Student: What is the target, and where does the binder sit?

Tutor: It is YbeY, a bacterial endoribonuclease. The site is an exposed strand edge with flanking helices and loops. Every structure and binding outcome here is computed, not measured.

Student: The target sequence is: MVSTPVLRKKTEQILNALGCNHHEISIVIMDDLQIKELNHSFRGIDRPTNVLSFPMQEGEFSDITPGLLGDVVISAQTAAREAQEAGITLDERMSQLLIHGILHLVGFDHETSKADADDMETKSCELLRLVEPNPDLAAF

The starting minibinder, of 83 residues, is: MEREERYRRLAEVAEEVFGEQLKQSPTVNYFEFVYEFDGHTPIVISIFMREISLTDEEDREEFRARIEAQFERVADRLEGAAQ

How do they meet?

Tutor: The binder's second strand pairs with target Ile25, Ile27 and Ile29, and its second helix lies alongside. Each candidate makes one replacement in the reference, the best binder so far.

Student: What about phenylalanine in place of Leu78, which rests on target Leu38 from that helix?

Tutor: It is predicted to bind worse. The ring only grazes Leu38, and binder Gln70 loses its hydrogen bond to target Ser26. Extra bulk may unsettle the helix.

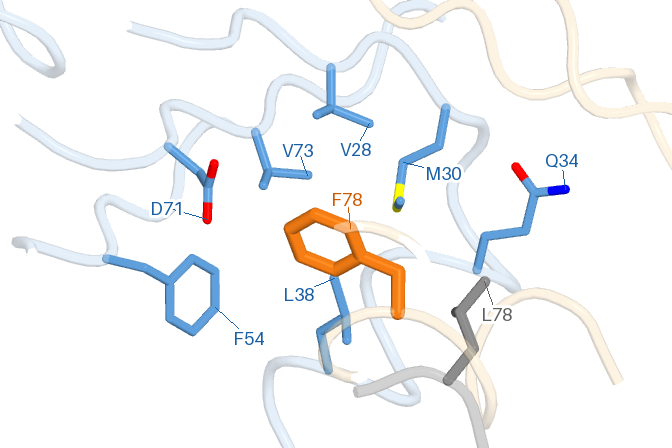
Phenylalanine in place of Leu78 near target Leu38, with the old side chain gray, the new orange and target residues blue. Throughout, dashed lines are the polar contacts of just the one model drawn; the discussion ignores those that don't recur across predictions.

Student: On the same helix, Arg66 touches target Thr65 and forms a salt bridge with target Glu24. Phenylalanine in place of Arg66?

Tutor: This underperforms in silico. The ring meets Glu24 but cannot pair with its charge, which probably matters. Binder Gln70's hydrogen bond also goes.

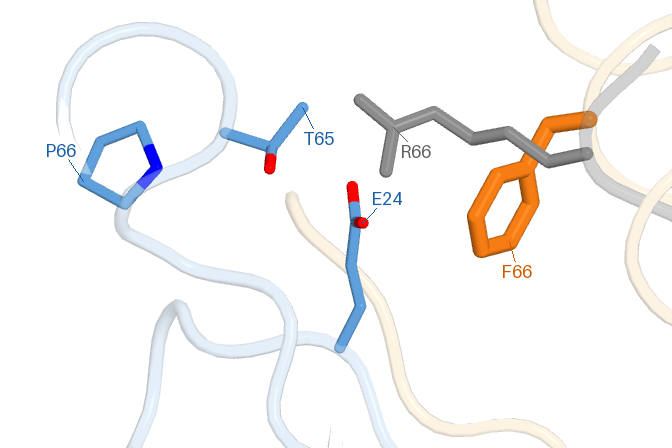
Phenylalanine in place of Arg66, with target Glu24 and Thr65.

Student: And serine in place of Tyr30, which leans on target Arg8 from the first strand?

Tutor: Predicted binding is about the same. Serine hydrogen-bonds to Arg8, perhaps offsetting the lost ring. The reference keeps tyrosine.

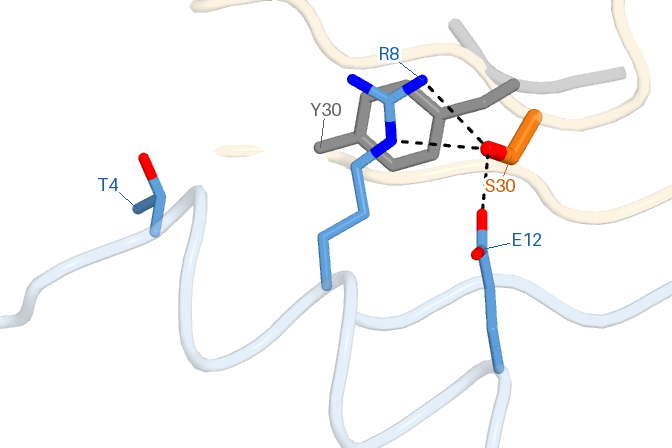
Serine in place of Tyr30, with target Arg8.

Student: How about tryptophan in place of Arg66, the partner of target Glu24?

Tutor: It is a poorer predicted binder. Tryptophan contacts target Glu24 and Leu68, but that apparently cannot repay the missing salt bridge.

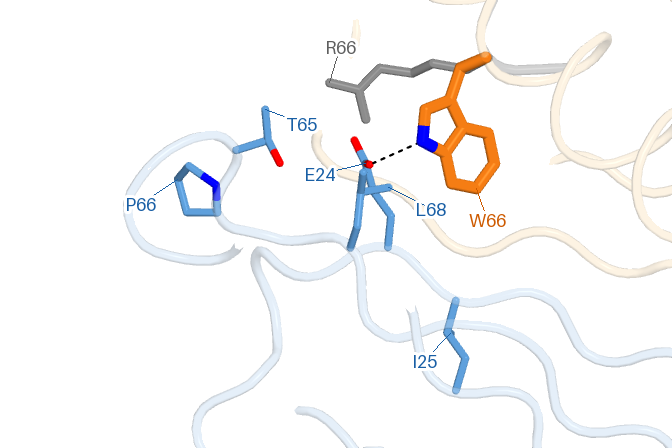
Tryptophan in place of Arg66, with target Glu24 and Leu68.

Student: Gln70 hydrogen-bonds to target Ser26. What does lysine in place of Gln70 do?

Tutor: It is level by the score, so glutamine stays. Lysine trades that bond for a salt bridge to target Glu24, while binder Arg66 stops packing there. The changes may cancel.

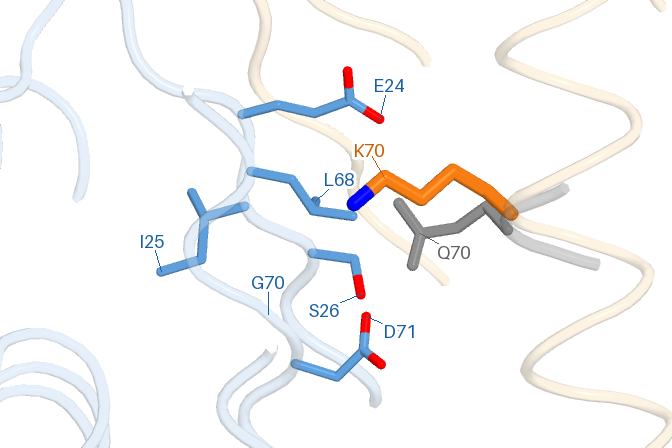
Lysine in place of Gln70, with target Glu24 and Ser26.

Student: Ile43, on the pairing strand, touches target Met30 and Gln34. Glycine in place of Ile43?

Tutor: It performs comparably in silico and is not kept. Glycine merely brushes target Ile29, but binder Tyr35 now contacts target Val28 and hydrogen-bonds to the Ile29 backbone, possibly compensating.

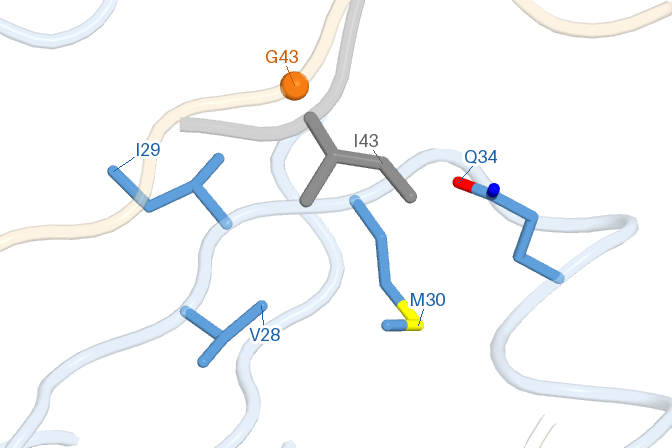
Glycine in place of Ile43, with target Ile29, Met30 and Gln34.

Student: What of phenylalanine in place of Ala65, a helix residue that skims target Ile64?

Tutor: Predicted binding hardly changes, and alanine stays. The ring finds no lasting contact, so it probably lies outside the interface.

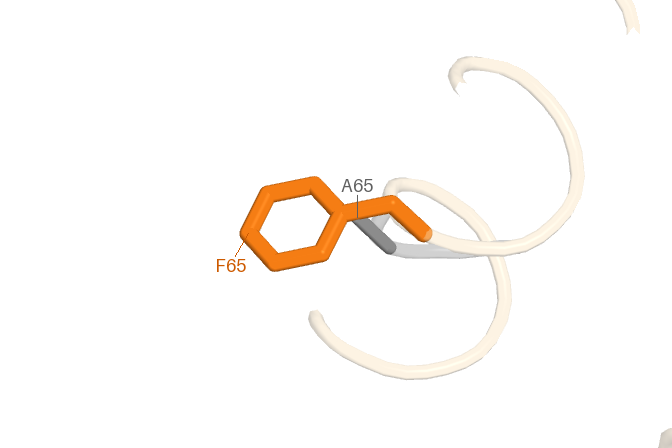
Phenylalanine in place of Ala65, with no target residue close enough to draw.

Student: And leucine in place of His40, a loop residue against target Leu33 and Gln34?

Tutor: The candidate ties by the score, leaving the reference unchanged. Leucine scarcely reaches Gln34, suggesting that histidine's contacts contribute little.

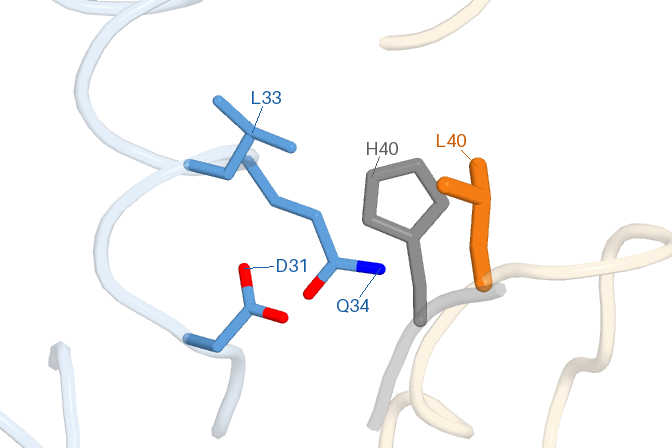
Leucine in place of His40, with target Leu33 and Gln34.

Student: How does valine in place of Leu78 fare, against target Leu38?

Tutor: It is predicted to bind better and becomes the reference. Valine only lightly touches target Met30 and Leu38, but binder Arg73 now packs against target Leu68, and binder Arg77 against Leu38. Given the phenylalanine result, a smaller side chain may let the helix settle.

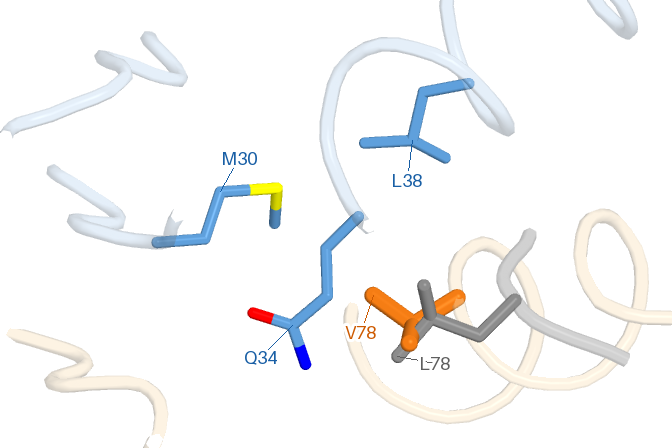
Valine in place of Leu78, with target Met30 and Leu38.

Student: With Val78 present, what about serine in place of Tyr30, still on target Arg8?

Tutor: Now it is inferior by the score. Serine barely reaches Arg8, without the earlier hydrogen bonds, and binder Phe48 loses target Glu12. New helix contacts with target Glu60 and Phe61 apparently fall short. A neutral replacement need not stay neutral in another background.

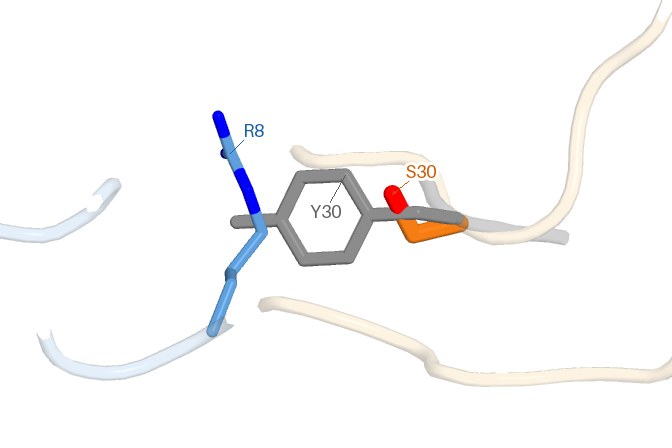
Serine in place of Tyr30, with target Arg8.

Student: And phenylalanine in place of Arg66, which still pairs with target Glu24?

Tutor: That is predicted to bind far worse. The ring again touches Glu24 without a salt bridge, pointing to a need for positive charge, though the contacts do not explain the steeper drop.

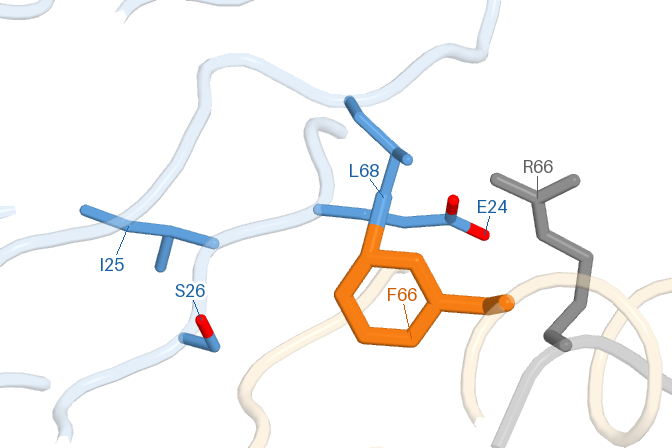
Phenylalanine in place of Arg66, with target Glu24 and Leu68.

Student: What happens with methionine in place of Tyr30, beside target Arg8?

Tutor: It underperforms in silico, although methionine lies against Arg8 and hydrogen bonds appear elsewhere. A flat ring may suit arginine better than a flexible chain does.

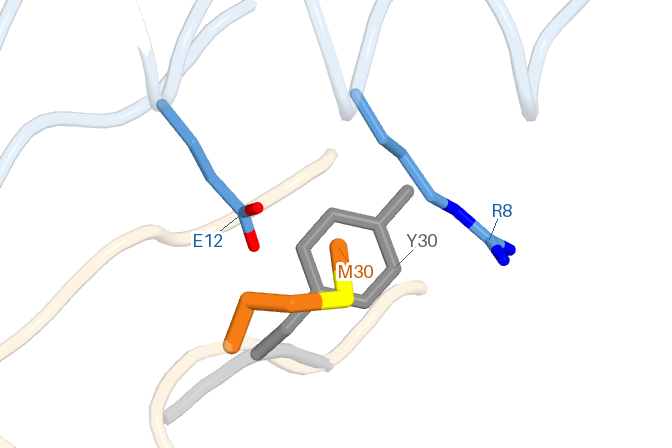
Methionine in place of Tyr30, with target Arg8 and Glu12.

Student: Ala82, at the helix end, grazes target Glu37. Isoleucine in place of Ala82?

Tutor: The result is a poorer predicted binder. Isoleucine makes no stable contact, while binder His40 leaves target Gln34 and binder Val74 leaves target Val28. The branched side chain may disturb the helix end.

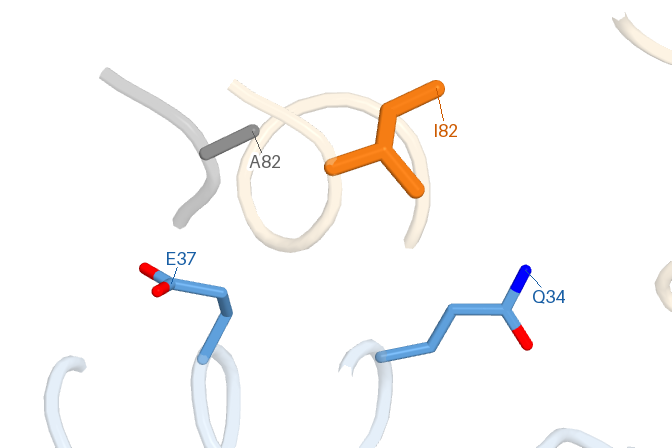
Isoleucine in place of Ala82, with target Gln34 and Glu37.

Student: Arg73 touches target Leu68 and forms a salt bridge with target Asp71. Valine in place of Arg73?

Tutor: This candidate is predicted to bind worse. Short, uncharged valine hardly reaches Asp71, so the lost bridge is the likely cause.

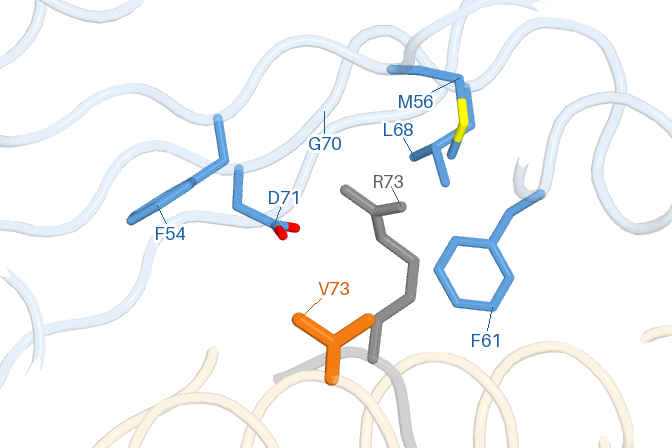
Valine in place of Arg73, with target Leu68 and Asp71.

Student: Arg77 also bridges to target Asp71, and lies against target Leu38, Phe42 and Phe54. Tyrosine in place of Arg77?

Tutor: It outperforms the reference in silico and takes over. Tyrosine packs against target Met30, Leu38, Phe54 and Asp71, and hydrogen-bonds to Asp71. The ring probably suits this greasy patch while its hydroxyl satisfies the acid.

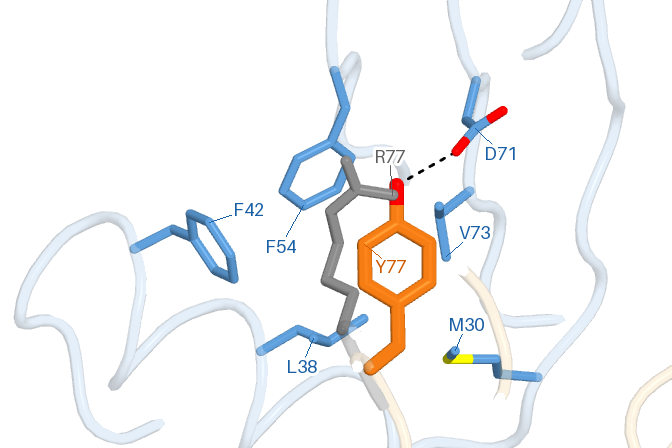
Tyrosine in place of Arg77, with target Met30, Leu38, Phe54 and Asp71.

Student: What about glycine in place of Ser46, whose backbone pairs with target Ile27?

Tutor: It is inferior by the score. The pairing survives, but binder Glu32 loses target Thr4 and binder Met49 loses target Glu24. Glycine may make the strand too flexible.

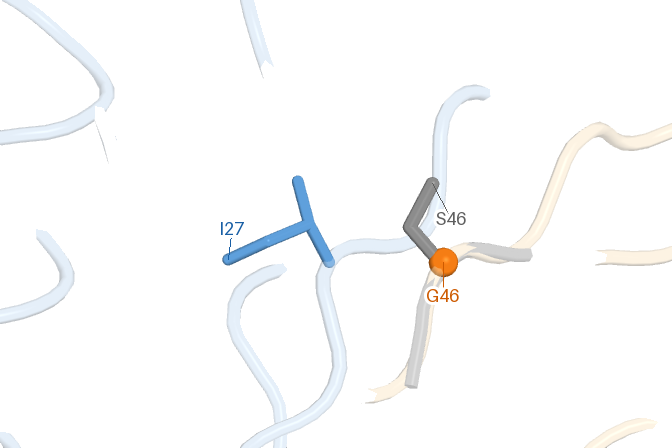
Glycine in place of Ser46, with target Ile27.

Student: Phe48 pairs with the backbone of target Ile25 and nestles among target Arg8, Thr11, Glu12, Leu15, Ile25 and Ile27. Tyrosine in place of Phe48?

Tutor: It is a much poorer predicted binder. Those contacts persist, but binder Glu32 loses target Thr4 and binder Gln70 stops packing against target Ser26. The hydroxyl may fit badly in a snug, largely hydrophobic pocket.

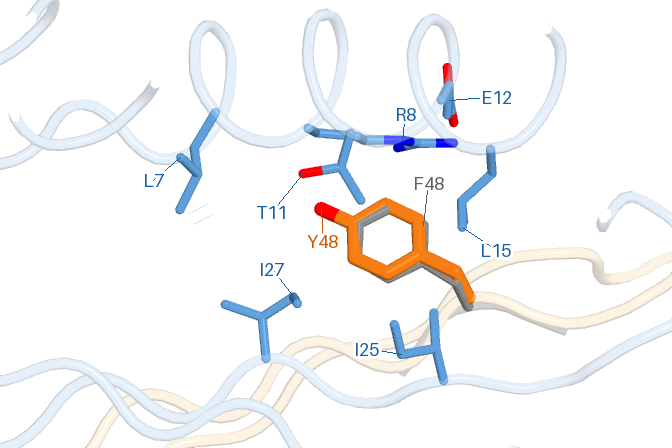
Tyrosine in place of Phe48, with target Thr11, Leu15, Ile25 and Ile27.

Student: And isoleucine in place of Ser46, opposite target Ile27?

Tutor: It underperforms badly in silico. The backbone pairing holds, but binder Tyr77 loses its hydrogen bond to target Asp71, and binder Arg50 leaves target His22. Bulk here may shift the whole binder.

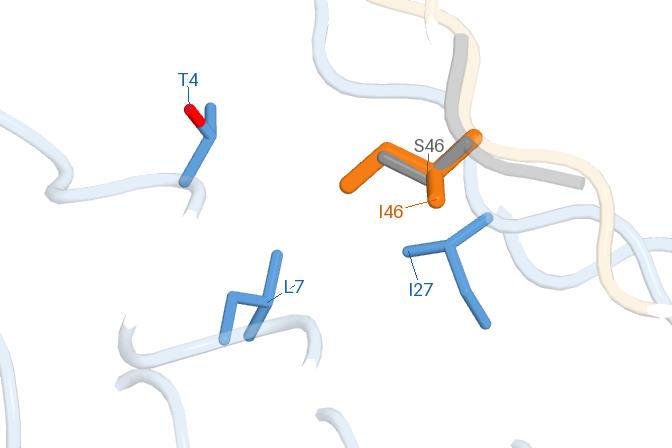
Isoleucine in place of Ser46, with target Thr4, Leu7 and Ile27.

Student: Which design is best overall?

Tutor: The one carrying Val78 and Tyr77, which is predicted to bind far better than the start, with a confidently modelled interface: MEREERYRRLAEVAEEVFGEQLKQSPTVNYFEFVYEFDGHTPIVISIFMREISLTDEEDREEFRARIEAQFERVADYVEGAAQ

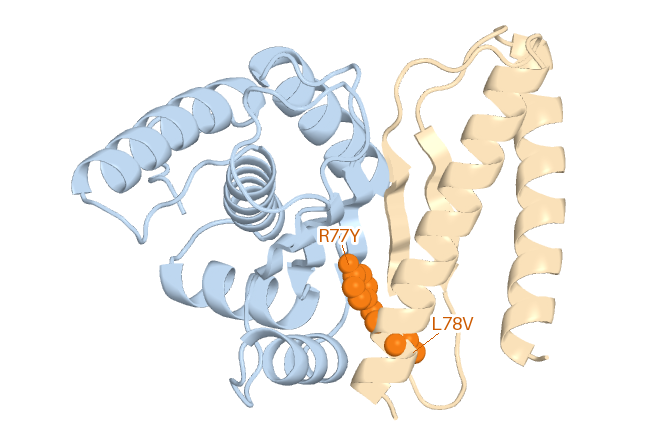
The final complex, target pale blue and binder pale orange, with changed side chains as orange spheres.

Student: So what does this target want from a binder?

Tutor: The predictions favor a strand that pairs through binder positions 44, 46 and 48, with small serine at 46 and phenylalanine at 48 in the pocket by target Leu15. On the binder's helix, they favor arginines at 66 and 73 for target Glu24 and Asp71, tyrosine at 77 for the hydrophobic patch and Asp71, and compact valine at 78. Tyrosine at 30 is the safest partner for target Arg8, while binder positions 40, 43, 65 and 70 tolerate the replacements tried.

They argue against uncharged side chains at 66 or 73, a hydroxyl on the ring at 48, glycine or bulk at 46, and larger side chains at 78 or 82.